Client: The target is a sequence from GlmS, the isomerizing glutamine--fructose-6-phosphate aminotransferase of Sulfurisphaera tokodaii. The site spans helical surface and neighbouring loops.

Target: VIEEIKNAERVIVIGAGTSYHAGLYFSIELNRLGINSLPVIASEYYNVRSKKGDLVFAISQSGETIDVLQGIRMMRNSGAKIISLTNVIESAIARESDYKIYMRAGPEIGVAATKTFTTQLASILFILSVLKKENLKKMEK

Starting antibody Fv: VH: EVQLVQSGAEVKKPGATVKISCKVSGGTFSSYAIHWVQQAPGKGLEWMGRINPSGGSTYYNQKFKDKATITADKSTDTAYMELSSLRSEDTAVYFCARGTYSGYDAPDYFDYWGQGTLVTVSS VL: DIQMTQSPSSVSASVGDRVTITCKASQGIDSYVAWYQQKPGKAPKLLIYAADSLQSGVPSRFSGSGSGTDFTLTISSLQPEDFATYYCQQYDSYTFGGGTKVEIK

Here is the predicted structure of the unmutated complex.
């Protein structure tokens, strides 16, 4: 996963609702690291023309978000690779992804959307921390 | 397993109308566009149009816009194509094919195909 | 309309031969190209999408390449079941090439 992000010509981050906001944060931090990135509201996926060399990072806790699913289907048509960040093994989005990251949040009772966002951010922060360590290695050389 | 099963062969006279059905099983019907493709005898493939079953929106190849009418029935998971004012040059095999998503008119290829329906127009 | 010029129109080949089929688009279409195989009396079968991505269940002897306007389907070692007609398709606006019939020499 880290190698795919580093080697992508552009990282398209797609999500709906709170997942979009987590994706926006991820995209901003990727750009700060020198990795070209574009955040996309899932319902507006049709405004983006994907290309071979793009990496699509799809954020969906359920793995069944319809606009995200339609977006990754359209973007795969150009040969883009798909990474999914979901909490459901065998979900539609996970099954249709080339690479899969599963959030490790347990079952929740109560305000699930808030806990879902925190888990998405935790996964994103971990990815960013590994990418930052790789950048420090390059600078030492 | 996704399958597209088309109605049987038809023999029609010039001026007649034919309606071809394409029943989709093994998947979510409204999630995928249904396309129609003509293959005249001994000829290649030609795209005719498509329908997005969820909203019923259609888009046609200009060559066929006055010949073909594409519809869908979500309650039976079936798409239809009606050909009107049939002429001898309409003699062909007609295929339905499934796209990979249902949305705006954007790039798509066809991963599942119906078996084809021969329509013969003769006097 | 985007025209797809497919060549050759036919090729005579033996089992084990390497077969190359080309398509040229009249304008740039990125990698929005699919390749289909069609046997007589049957529906087309998807082989390649996105110019070079192999469809699940398709043998690895089939490969695609190209981007922009020039695209190629290659069969690395022709098998008896590969004698068929092959079509390229640009799927930006859905135009097929004229087809290439692969025949037994």

Consultant: All structures and binding effects here come from computational prediction, not measurement. Numbering is sequential along each chain. The heavy-chain CDR-H3 lies against target Tyr46 and the helix carrying Gln70, Arg73, Met74 and Asn77, while light-chain aspartates pair with target loop residues Arg49 and Lys52.

Client: With that as the parent, what does heavy-chain Gly103Ser/Tyr104Trp/Asp105Ser do?

Consultant: Computed binding stays about level. Within CDR-H3, tryptophan rests on target Tyr46 as tyrosine does, position 103 still only grazes target Tyr45, and 105 has no lasting contact.

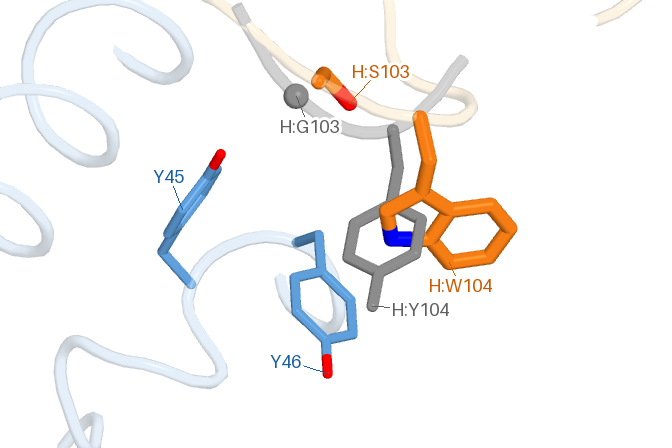
Heavy-chain Gly103Ser/Tyr104Trp beside target Tyr45 and Tyr46, with old side chains gray, new ones orange and target residues blue. In every panel, a dashed line is a polar contact in that particular model; the discussion ignores those that don't recur across predictions.

Client: And heavy-chain Tyr104Trp/Asp105Thr/Tyr109Trp?

Consultant: The modelled interaction gets far weaker, and the antibody cannot be placed reliably. In the parent, heavy-chain Tyr109 sits against target Asn77. A bulkier ring may not fit there, though that mutation is not isolated.

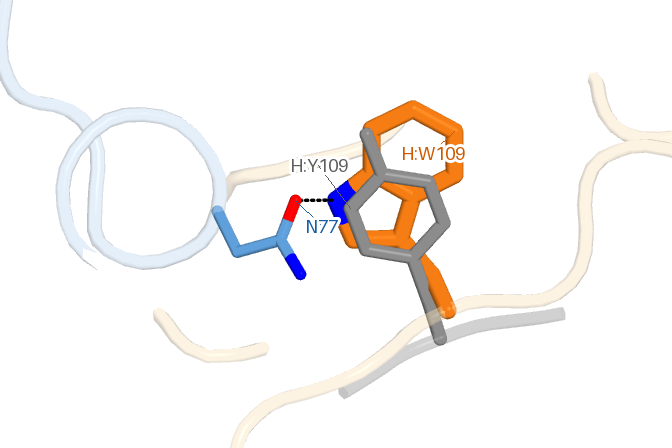
Heavy-chain Tyr109Trp with target Asn77.

Client: What about just heavy-chain Tyr104Trp/Asp105Ser?

Consultant: This is expected to help, and it becomes the parent. Trp104 keeps the contact with target Tyr46, and Ser105 stays free. Heavy-chain Pro107 takes over from Ala106 against target Met74, light-chain Asp30 reaches target Lys51, and heavy-chain Asp108 loses its hydrogen bond to target Asn77.

Either the broader ring or the removed charge could contribute. The first design differs only by Gly103Ser, which cancels the gain, perhaps because the loop needs glycine's flexibility.

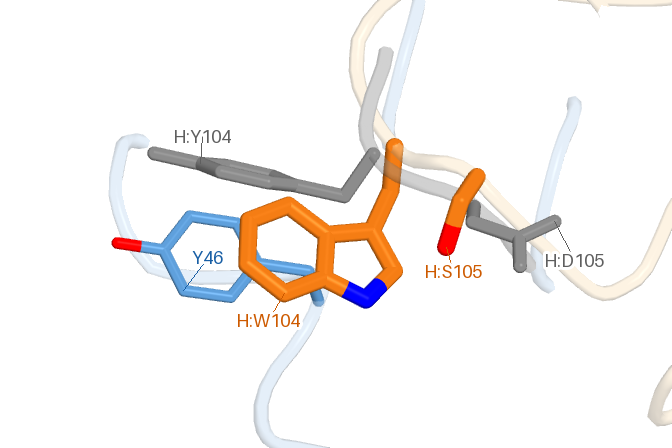
Heavy-chain Tyr104Trp/Asp105Ser with target Tyr46.

Client: How does heavy-chain Trp104Phe compare?

Consultant: Predicted binding hardly moves, so tryptophan stays. Phenylalanine also lies against target Tyr46, suggesting that a smaller aromatic ring suffices.

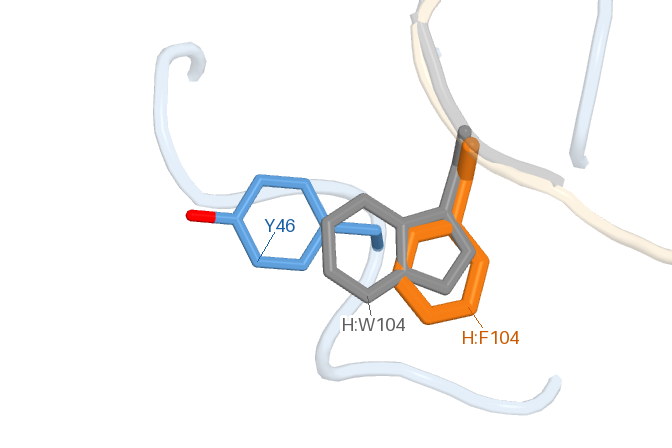
Heavy-chain Trp104Phe with target Tyr46.

Client: What of heavy-chain Thr100Gln/Trp104Leu with light-chain Ile29Trp/Tyr32Leu?

Consultant: Computed binding goes down sharply, leaving no trustworthy pose. The parent's heavy-chain Thr100 hydrogen-bonds to target Asn77. Its light-chain Tyr32 touches target Arg49, Asn77 and Ser78 and hydrogen-bonds to the Ser50 backbone. Leucine has neither ring nor hydroxyl, a plausible cost, but any of these mutations could be responsible.

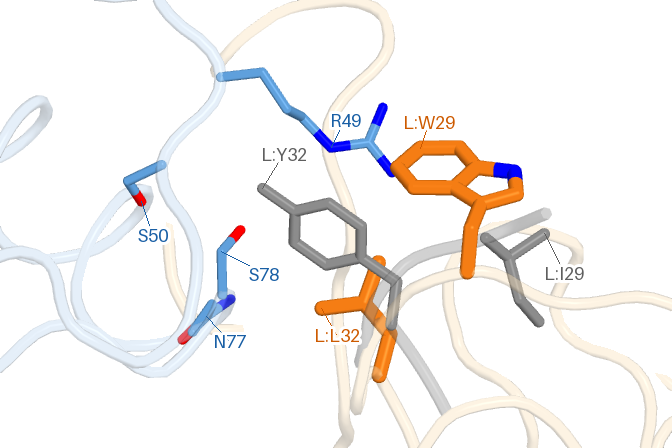
Light-chain Ile29Trp/Tyr32Leu with target Arg49, Ser50, Asn77 and Ser78.

Client: And heavy-chain Ala33Thr, in CDR-H1?

Consultant: It is expected to hurt. Neither residue holds a target contact, but the heavy-chain Pro107 contact with target Met74 and the light-chain Asp30 contact with target Lys51 disappear, although heavy-chain Asp108 regains its hydrogen bond. The branched side chain may nudge neighbouring loops.

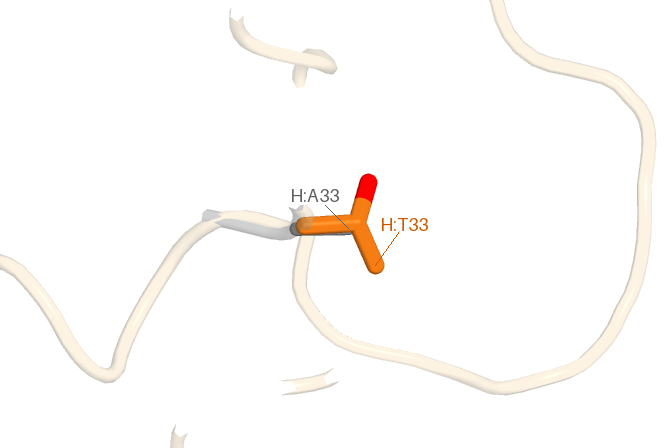
Heavy-chain Ala33Thr, with no target residue close enough to draw.

Client: What happens with heavy-chain Ser31Gln/Tyr101Asn and light-chain Asp30Gln/Tyr91His?

Consultant: The modelled interaction gets much weaker, and the placement is uncertain. In the parent, heavy-chain Tyr101 covers target Tyr45, Arg73 and Met74, light-chain Asp30 forms a salt bridge with target Arg49, and light-chain Tyr91 holds target Asn77. Losing aromatic surface and charge probably matters, but the effects cannot be separated.

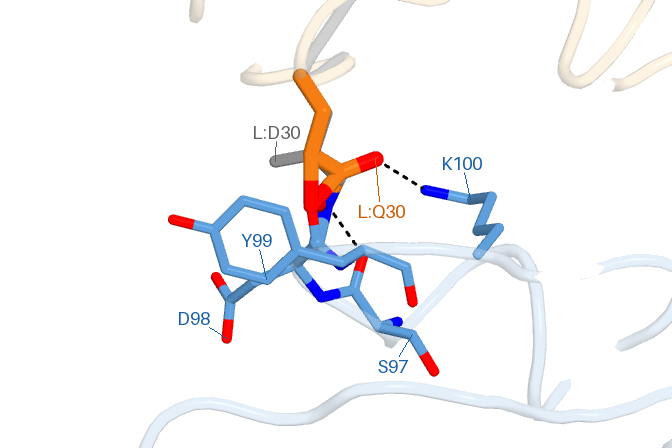
Light-chain Asp30Gln, with the old binder overlaid on the new pose, beside target Ser97, Asp98, Tyr99 and Lys100.

Client: And heavy-chain Trp104Tyr/Ser105Thr/Ala106Ser with light-chain Ser93Asp?

Consultant: Computed binding goes up slightly, making this the parent. Heavy-chain Tyr104 still meets target Tyr46, and Ser106 only brushes target Met74. The other mutated positions have no steady contact, and light-chain Tyr32 slips off target Asn77. These contacts do not explain the gain.

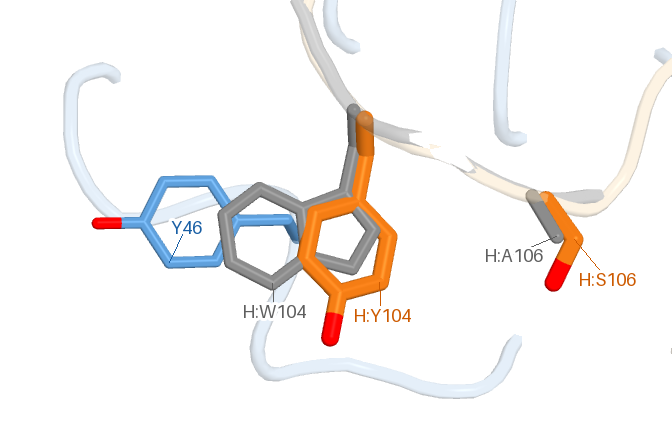
Heavy-chain Trp104Tyr/Ala106Ser with target Tyr46.

Client: How about heavy-chain Gly27Tyr/Tyr59Ser with light-chain Lys24Gln/Ser53Asp?

Consultant: The prediction is essentially unchanged, so the parent stays. In CDR-L2, Asp53 turns a glancing contact with target Lys52 into a salt bridge, while the other mutated positions stay off the target. An added charge pair does not guarantee a net gain.

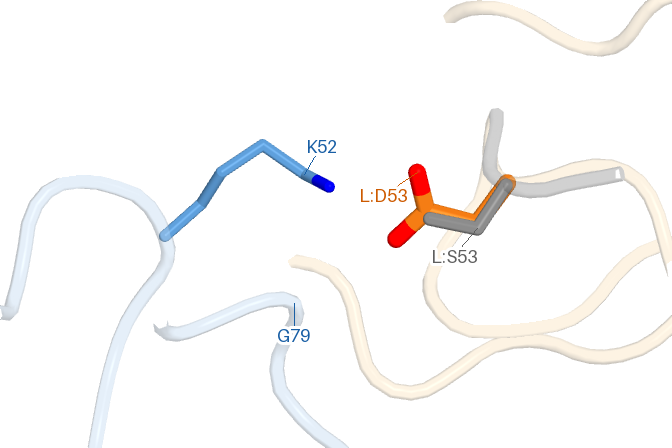
Light-chain Ser53Asp with target Lys52 and Gly79.

Client: What does heavy-chain Ser106Ala with light-chain Gly28Ser do?

Consultant: Modelled binding holds steady, and neither is kept. Heavy-chain 106 skims target Met74 with or without its hydroxyl, and light-chain 28 has no stable partner.

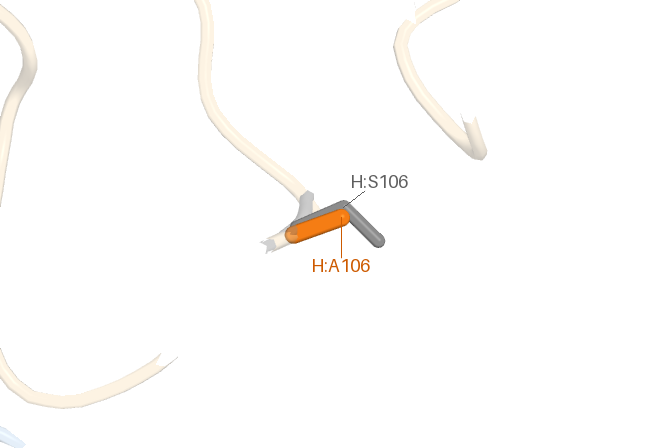
Heavy-chain Ser106Ala, with no target residue near enough to show.

Client: And heavy-chain Tyr59Ser/Ser106Ala?

Consultant: Computed binding is about the same, leaving the parent in place. Position 59, in CDR-H2, lies outside the interface, and Ala106 gives up only a marginal touch on target Met74.

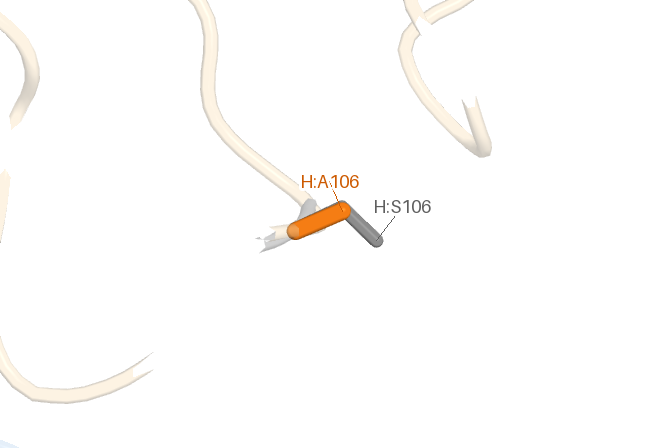
Heavy-chain Ser106Ala in close-up, without target residues.

Client: What about heavy-chain Ser106Ala with light-chain Ser53Asp?

Consultant: The modelled interaction gets slightly stronger, and this becomes the parent. Light-chain Asp53 joins Asp52 in pairing with the positive target Lys52, light-chain Tyr32 regains target Asn77, and heavy-chain Ala106 sits clear. The salt bridge is a plausible contributor, but each mutation also appears in neutral designs, so neither earns sole credit.

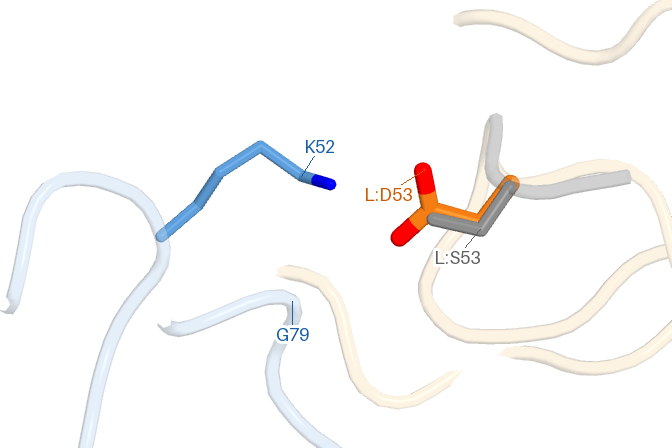
Light-chain Ser53Asp beside target Lys52 and Gly79.

Client: And heavy-chain Tyr59Ser with light-chain Ala51Thr?

Consultant: Computed binding goes down. Neither position steadily touches the target, so direct contacts offer no explanation. Since earlier designs tolerate Tyr59Ser, suspicion falls on Ala51Thr, which may disturb CDR-L2 near target Lys52.

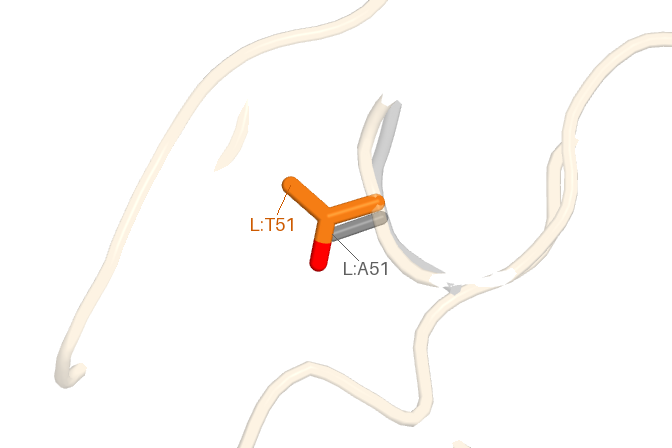
Light-chain Ala51Thr, with no target residue within drawing range.

Client: How does heavy-chain Thr105Pro fare?

Consultant: It is expected to make little difference and is not kept. Neither residue engages the target. Heavy-chain Asp108 recovers its bond to target Asn77, while heavy-chain Tyr101 leaves target Tyr45, possibly an even trade.

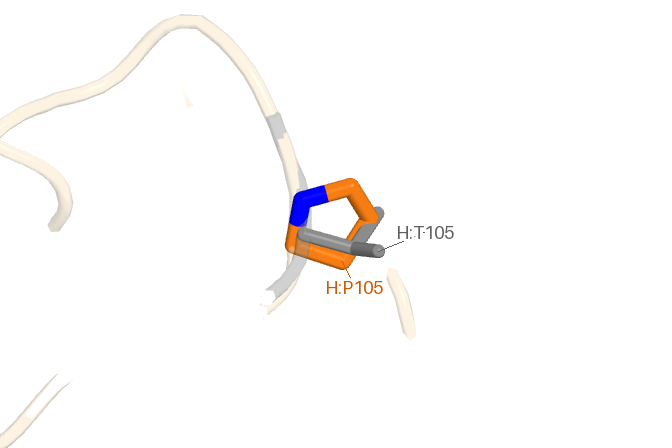
Heavy-chain Thr105Pro in close-up, without target residues.

Client: Which design is best overall?

Consultant: The one carrying heavy-chain Asp105Thr and light-chain Ser53Asp/Ser93Asp relative to the start. Its predicted binding is far stronger than the starting design's, with moderate confidence in the interface.

Its sequence: VH: EVQLVQSGAEVKKPGATVKISCKVSGGTFSSYAIHWVQQAPGKGLEWMGRINPSGGSTYYNQKFKDKATITADKSTDTAYMELSSLRSEDTAVYFCARGTYSGYTAPDYFDYWGQGTLVTVSS VL: DIQMTQSPSSVSASVGDRVTITCKASQGIDSYVAWYQQKPGKAPKLLIYAADDLQSGVPSRFSGSGSGTDFTLTISSLQPEDFATYYCQQYDDYTFGGGTKVEIK

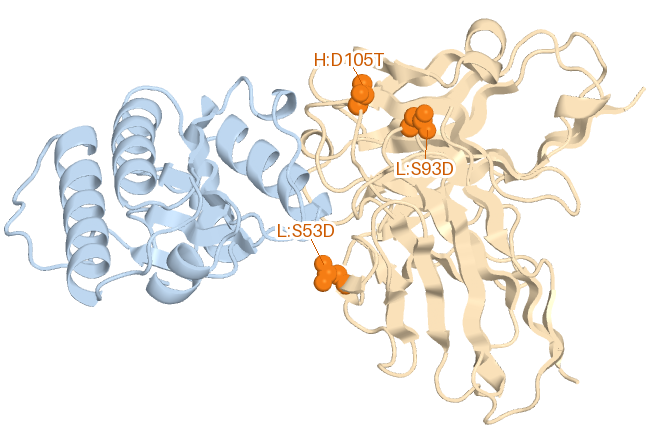
The whole complex, with the target pale blue, the binder pale orange and side chains differing from the start as orange spheres.

Client: So what does this target want from a binder?

Consultant: The predictions favor aromatic rings against the helices: heavy-chain Tyr101 on target Tyr45, Arg73 and Met74, heavy-chain Tyr32 on target Arg73, and tyrosine, tryptophan or phenylalanine at heavy-chain 104 on target Tyr46. Heavy-chain Thr100, Pro107 and Tyr109 and light-chain Tyr32 and Tyr91 surround target Asn77 with packing and hydrogen bonds.

For the basic loop, they favor acids: light-chain Asp30 and Asp92 at target Arg49, and light-chain Asp52 and Asp53 at target Lys52. They also favor glycine at heavy-chain 103, whose backbone bonds to target Tyr45 and Gln70, and possibly an uncharged heavy-chain 105.

They disfavor threonine at heavy-chain 33, probably also at light-chain 51, and combined mutations that replace the tyrosines around target Met74 and Asn77.